# Fitting an antibody to a HEPN domain

The surface this antibody Fv covers, on a HEPN domain-containing protein from Rhodopseudomonas, is a helical face with an adjoining acidic loop. Alanines and larger hydrophobic residues lie among its charged side chains. All structures and binding effects described here come from computational prediction, and none is measured in a laboratory.

Target sequence: MSSNDPISWLELAKCDATAARRLLLPPASVQQAAYFVQQAAEKAAKARLIDRGIAFPRHGGRGHDLVALAELLPGDDALKAAFAEISVITPWATAFRYPSDDPATEPQLTVQEITQRLQQVEDTIDALAGIFGDHTGS

Starting antibody: VH: QVQLVQSGAEVKKPGASVKVSCKAFGYVNRYGVVHWVRQAPGQGLEWVGWILPVINVPRYAQKFQGRVTMTRDTSISTAYMELSRLRSDDTAVYYCARTARPFDVSRMAYWGQGTMVTVSS VL: DIQMTQSPSSVSASVGDRVTIACQASQSISDSLNWYQQRPGKAPQLLIYKASNLQSGVPSRFSGSGSGTDFTLTINSLQPEDFATYYCQQYKSEPFTFGGGTKLEIK

The predicted pose of the binder on its target:
Amino acid sequence: MSSNDPISWLELAKCDATAARRLLLPPASVQQAAYFVQQAAEKAAKARLIDRGIAFPRHGGRGHDLVALAELLPGDDALKAAFAEISVITPWATAFRYPSDDPATEPQLTVQEITQRLQQVEDTIDALAGIFGDHTGS
Amino acid sequence: QVQLVQSGAEVKKPGASVKVSCKAFGYVNRYGVVHWVRQAPGQGLEWVGWILPVINVPRYAQKFQGRVTMTRDTSISTAYMELSRLRSDDTAVYYCARTARPFDVSRMAYWGQGTMVTVSS
Amino acid sequence: DIQMTQSPSSVSASVGDRVTIACQASQSISDSLNWYQQRPGKAPQLLIYKASNLQSGVPSRFSGSGSGTDFTLTINSLQPEDFATYYCQQYKSEPFTFGGGTKLEIK
């Protein structure tokens, strides 16, 4: 599968969502699960952009910015609003990479919050799968 | 085709709540989008909000935030809008509008007949 | 919020006339604009979507043009049923605001 194939990106998103869900099984790896939820969302957003023929930065440090990816979608795209709502998880890509100098200021993520965002990402992946399967009938 | 039928006119006192229903007849896609729009007597159209498709998160215009609740029951193809702490300036016809195609957020091709909500003491 | 300004607020015209209605957005909305017709006492009906595309069942005498901030609705050869109020609506970003409307009256 190629980096210009929206199905290839969607399959990678599914893999990351599956990894996140396994990491939430007790004992949960909360930070690692959050990372993979963000990665799944990012890959799903990129799958949609490629499907629409919309360019996005493939190089540089902005590839994790779900707000920026959602903004590239046109206003008539039903998934724009979904990705914009999910975009609050953007910091999960980098938030836990290094120890904090002040642990009291670290964000506290719960299994419940991560599970809620994972469900939204999975619902988006399922909608994309339906869209990609319906291209010949529209 | 899709036909939207709304609940009947309501007369309410200030401070009360109203819940308007919008039932769809005909084929509806589970990813179909429902908007709510109101129109005060002699005035223009005002967008109230919608439920985001796919993830089913309601979103409202800022002026209604905290007073409006939008829900959907897909098993009976019905959307609801509830507006609380009613004021006299909430007097309006409330419309539901639905898009024709799955994942279409913008083409409000089907409109309900409107529900007049009158808020008076 | 993106404000939508319609002009004129009303226009008087005769059957057979050409009428042009303008809609201006407070910031670029690309082509994310719809036009609606509302007859007295009725719900709005979609006429034009994505600035220039004619909704199914709408007569070809209606057309839309524009992009960015400036948009027009044109009605060629007015018919008696065209006397109504017309609204533009942007869908670039929430809230999906409407213009103030243009009332088209028979002369």

Numbering runs sequentially along each chain, without an antibody numbering scheme. Each candidate is made from, and compared with, the best design so far, called the parent sequence.

## The helical face and its borders

What happens when heavy-chain V54K is paired with light-chain S32Q? The valine, in CDR-H2, rests against target L79, D123, T124 and A127, while the CDR-L1 serine has no consistent contact.

Result: a large predicted gain, and both substitutions enter the parent sequence. Heavy-chain K54 only grazes target A127, and light-chain Q32 finds no lasting partner. The antibody shifts, so that heavy-chain Y31, W50 and I55 reach target I131, A78 and D123, respectively, while heavy-chain L52 and P53 lose contacts. The new seating may explain the gain, but neither substitution can be credited alone.

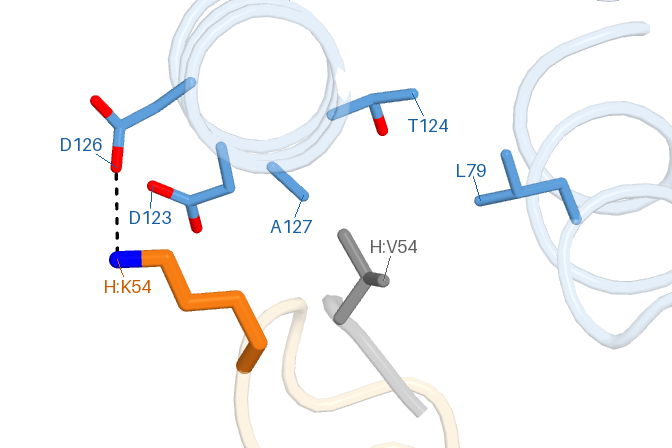
Heavy-chain V54K is shown near target L79, D123, T124 and A127, with the old side chain gray, the new one orange and target residues blue. Throughout, dashed lines are the polar contacts of just the one model drawn; some don't hold up in repeat predictions, and the text doesn't count them.

How does heavy-chain V105T fare? This CDR-H3 valine lies against target D76 and A78, and its backbone hydrogen-bonds to that of D76.

Result: the predicted loss is large, and the antibody cannot be placed reliably. Threonine trades a methyl for a hydroxyl, which may be costly to bury in this particular parent sequence.

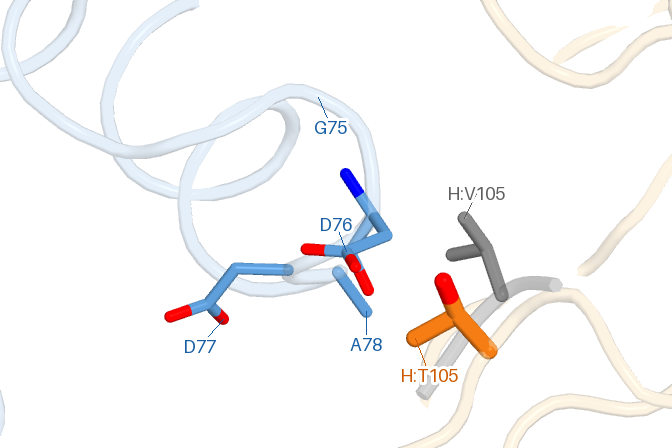
Heavy-chain V105T is overlaid on the parent pose beside target G75 to A78.

What does heavy-chain Y31D do in CDR-H1, where the tyrosine covers target A127, G130 and I131?

Result: a large predicted loss, with no dependable binding arrangement. Aspartate probably covers this nonpolar patch poorly, and it brings negative charge to an already acidic surface.

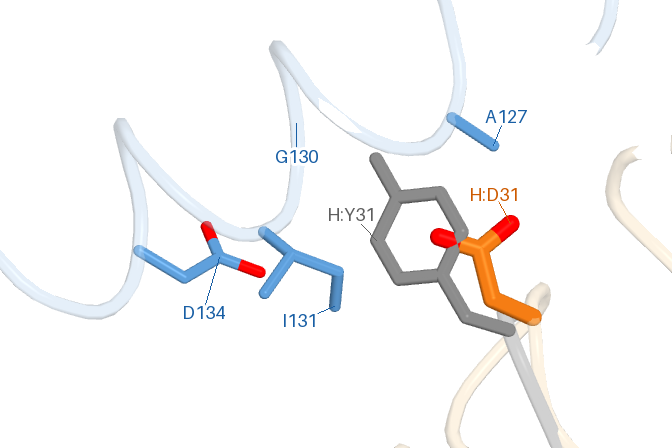
Heavy-chain Y31D is overlaid on the parent pose near target A127, G130, I131 and D134.

## CDR-H2 and CDR-H3 along target D76 to E85

What follows from combining heavy-chain L52M and V57A in CDR-H2? The leucine brushes target A78 and L79, and the valine sits on target A81 and A82.

Result: the pair brings a large predicted loss and leaves the pose uncertain. Either substitution could be responsible.

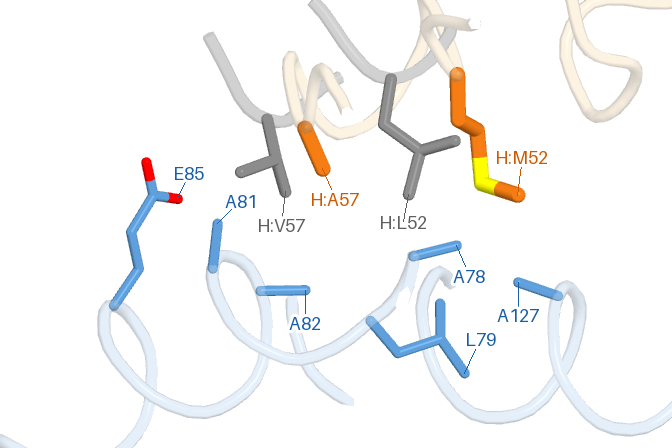
Heavy-chain L52M and V57A appear with target A78, L79, A81, A82 and E85.

What about heavy-chain V57A alone, at the same contact with target A81 and A82?

Result: again a large predicted loss without a reliable pose, so this substitution suffices to set the design back. Target alanines project very little, and another alanine is probably too short to meet them.

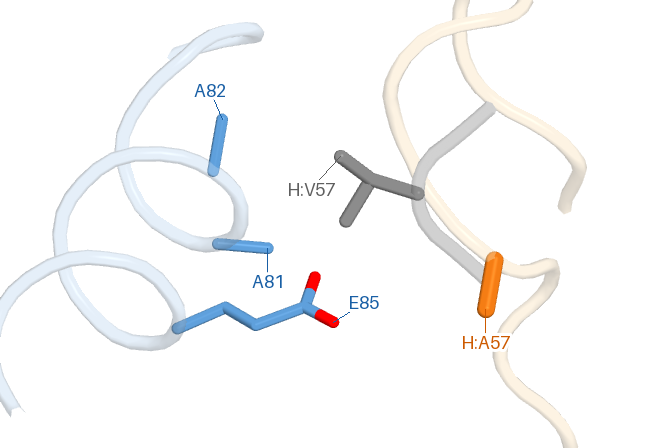
Heavy-chain V57A faces target A81, A82 and E85.

How does the design respond to heavy-chain S106G, at a CDR-H3 serine that just skims target D76?

Result: this candidate shows a large predicted loss, and its placement is unresolved. So faint a contact does not explain the outcome, though glycine may make the loop too flexible.

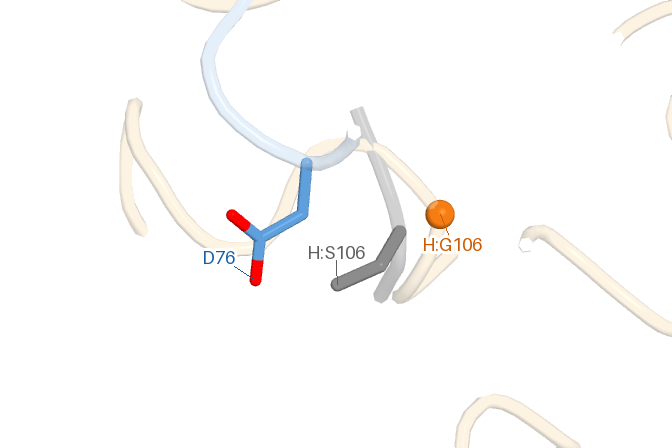
Heavy-chain S106G is overlaid on the parent pose beside target D76.

What comes of heavy-chain L52Y, where the leucine lightly touches target A78 and L79?

Result: a large loss is predicted, with no trustworthy pose. The bulkier ring may crowd the target or neighbouring antibody residues.

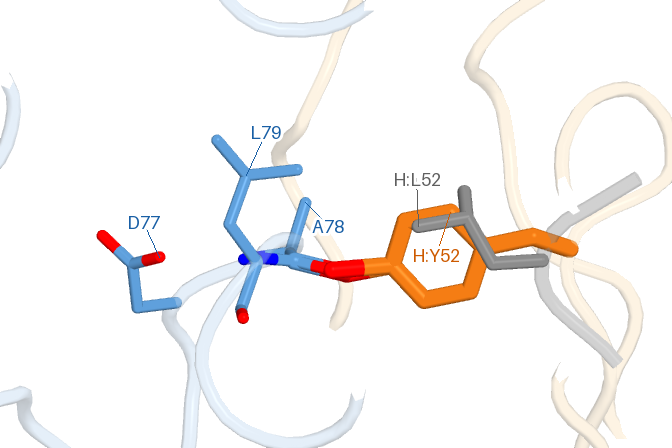
Heavy-chain L52Y is drawn with target D77, A78 and L79.

And how does heavy-chain V57F compare, replacing the valine over target A81 and A82?

Result: a large predicted gain, and F57 joins the parent sequence. The ring keeps both alanine contacts and extends to target E85, probably covering this shallow surface more fully. Elsewhere, heavy-chain D104 now lies near the like charge of target D76.

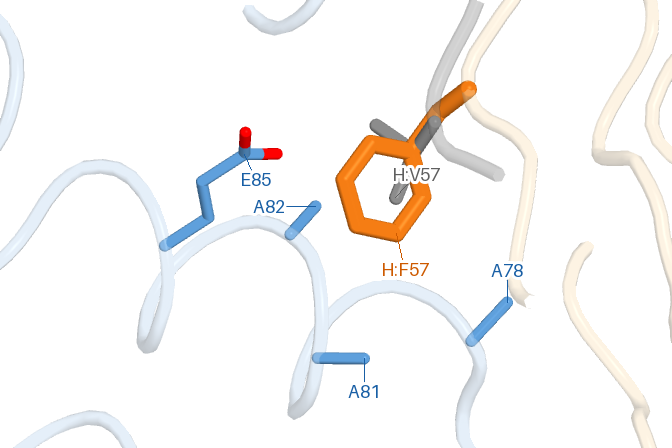
Heavy-chain V57F is shown against target A78, A81, A82 and E85.

What is the effect of heavy-chain F57M, given that the phenylalanine spans target A81, A82 and E85?

Result: a large predicted loss. Methionine retains the alanines but misses E85, and heavy-chain F103 loses its contact with target R48. A broad, rigid ring seems to suit this site better than a flexible hydrophobic chain.

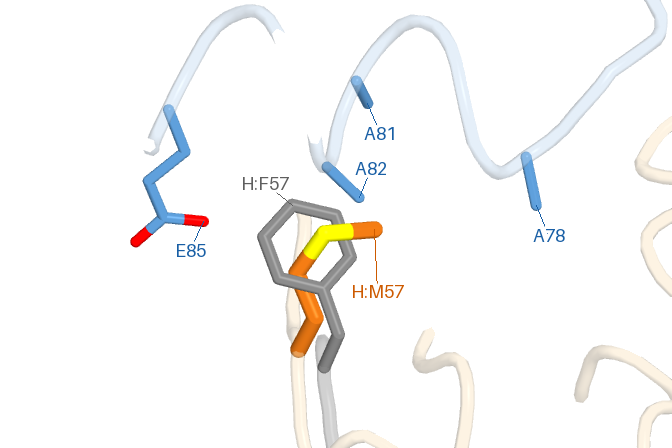
Heavy-chain F57M appears beside target A78, A81, A82 and E85.

## Around target D76

Where does light-chain Y91V lead? This CDR-L3 tyrosine leans against target D76.

Result: the candidate suffers a large predicted loss and has no convincing pose. Valine probably cannot reach the target loop, and it may also give the neighbouring CDR-H3 less support.

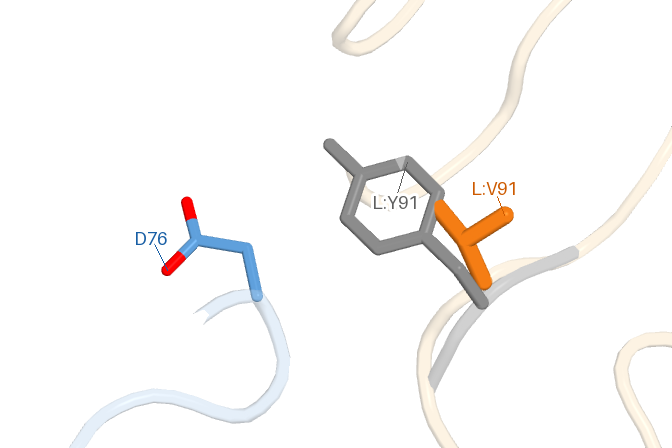
Light-chain Y91V is overlaid on the parent pose near target D76.

What changes with heavy-chain D104N, at the CDR-H3 aspartate lying close to negatively charged target D76?

Result: a predicted loss. Asparagine makes only marginal contact with D76, and heavy-chain R59 comes away from target A81. Removing an apparent repulsion is not enough, perhaps because the aspartate helps shape its own loop.

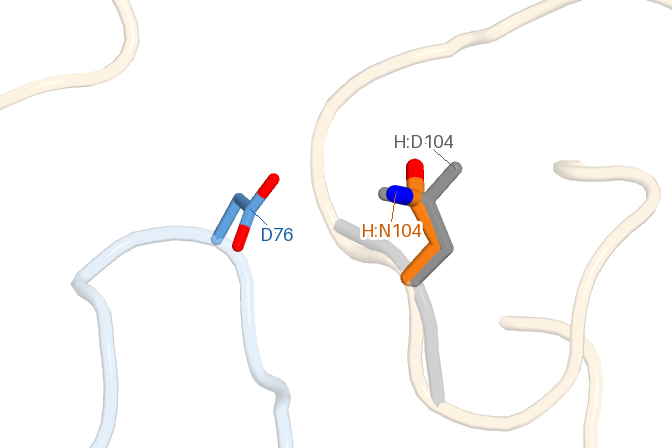
Heavy-chain D104N is drawn next to target D76.

## CDR-H2 on the helices

How does heavy-chain K54V, a return to the starting residue, behave now that the lysine rests on target A127?

Result: a predicted gain, so valine returns to the parent sequence. It also contacts A127, and a compact nonpolar side chain may suit that alanine better. The lysine from the earlier successful pair is therefore unnecessary in this background.

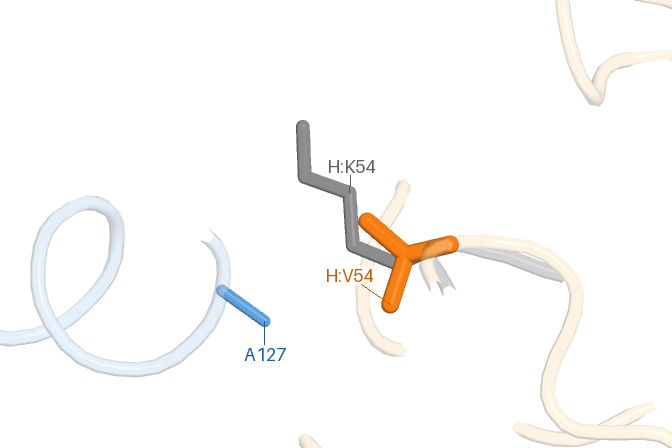
Heavy-chain K54V is shown with target A127.

What do heavy-chain W50L and F57M do together? The tryptophan covers target A78 and A81, and the phenylalanine covers target A81, A82 and E85.

Result: a large predicted loss, with no well-defined placement. Removing both rings probably strips much of the packing around A81. Since F57M is already unfavorable alone, the share of W50L is unknown.

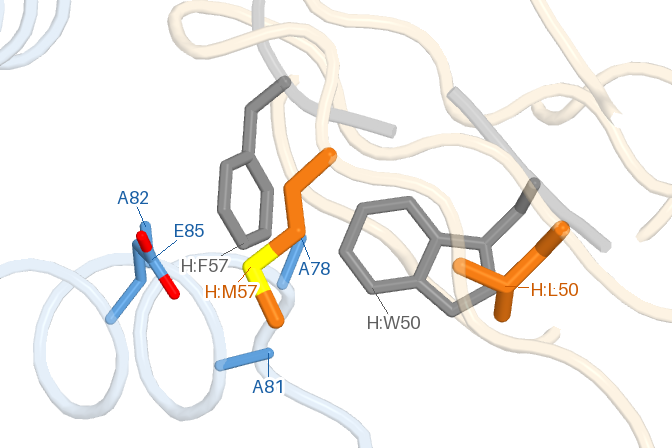
Heavy-chain W50L and F57M appear with target A78, A81, A82 and E85.

## CDR-H3 and CDR-L1 beside the target loop

What does heavy-chain S106R bring, in place of the serine that grazes target D76?

Result: the outcome is a large predicted loss. Despite its opposite charge, arginine forms no persistent contact with D76 or any other target residue. The antibody shifts, and light-chain Y91 loses D76. Together with the glycine candidate, this suggests a position that tolerates neither bulk nor extra flexibility.

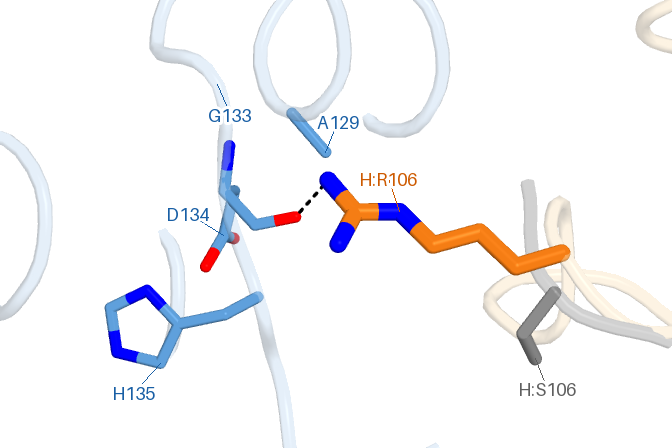
Heavy-chain S106R is shown with the parent antibody overlaid on the new pose, near target A129, G133, D134 and H135.

How does heavy-chain V105T fare alongside light-chain Q32S? The valine contacts target D76 and A78 and has a backbone hydrogen bond to D76, while the glutamine now brushes target G75 and D76.

Result: predicted binding is essentially unchanged, and the parent sequence stays. Threonine keeps the valine's contacts and adds hydrogen bonds to the backbone of target G75 and D76, while the serine has no stable contact. Those bonds may repay the cost of burying a hydroxyl. The contrast with the earlier V105T candidate suggests that context matters, but heavy-chain positions 54 and 57 and light-chain position 32 all differ, so no single cause is isolated.

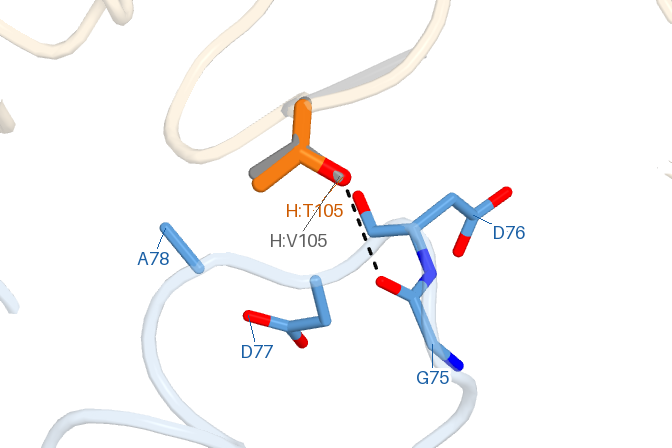
Heavy-chain V105T is drawn beside target G75, D76, D77 and A78.

## The whole interface

The best design overall carries heavy-chain V57F and light-chain S32Q. It shows a large predicted gain over the start and has a confidently modelled interface.

Final antibody: VH: QVQLVQSGAEVKKPGASVKVSCKAFGYVNRYGVVHWVRQAPGQGLEWVGWILPVINFPRYAQKFQGRVTMTRDTSISTAYMELSRLRSDDTAVYYCARTARPFDVSRMAYWGQGTMVTVSS VL: DIQMTQSPSSVSASVGDRVTIACQASQSISDQLNWYQQRPGKAPQLLIYKASNLQSGVPSRFSGSGSGTDFTLTINSLQPEDFATYYCQQYKSEPFTFGGGTKLEIK

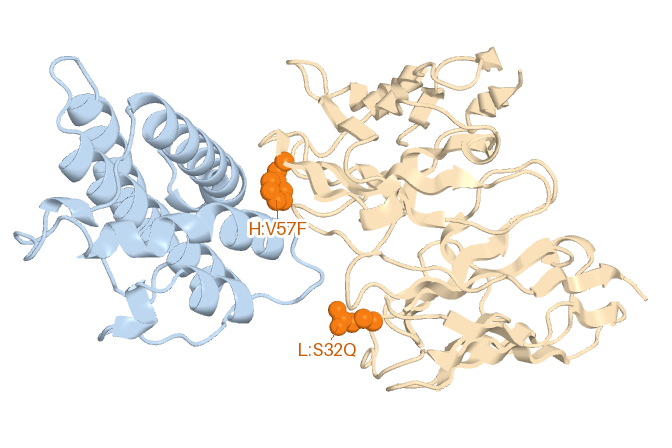
The final complex shows the target in pale blue and the antibody in pale orange, with side chains that differ from the start as orange spheres.

The predictions favor aromatic side chains over this target's alanine-rich helices. Heavy-chain F57, on target A81, A82 and E85, outperforms valine and methionine, and heavy-chain Y31 covers target A127, G130 and I131. Heavy-chain W50 lies on target A78 and A81, while heavy-chain F103 contacts target R48, L79, A127 and I131, although neither is tested alone. Valine is preferred to lysine at heavy-chain position 54, opposite target A127.

Around target D76, the predictions favor tyrosine at light-chain position 91, with heavy-chain D104, V105 and S106 retained. Threonine at heavy-chain position 105 is tolerated in only one of two backgrounds, and the contribution of light-chain Q32 remains unresolved.

They argue against shrinking heavy-chain F57 or light-chain Y91, placing aspartate at heavy-chain position 31, or neutralizing heavy-chain D104 with asparagine. They also disfavor tyrosine at heavy-chain position 52 and glycine or arginine at heavy-chain position 106: a residue that hardly meets the target is not necessarily free to change.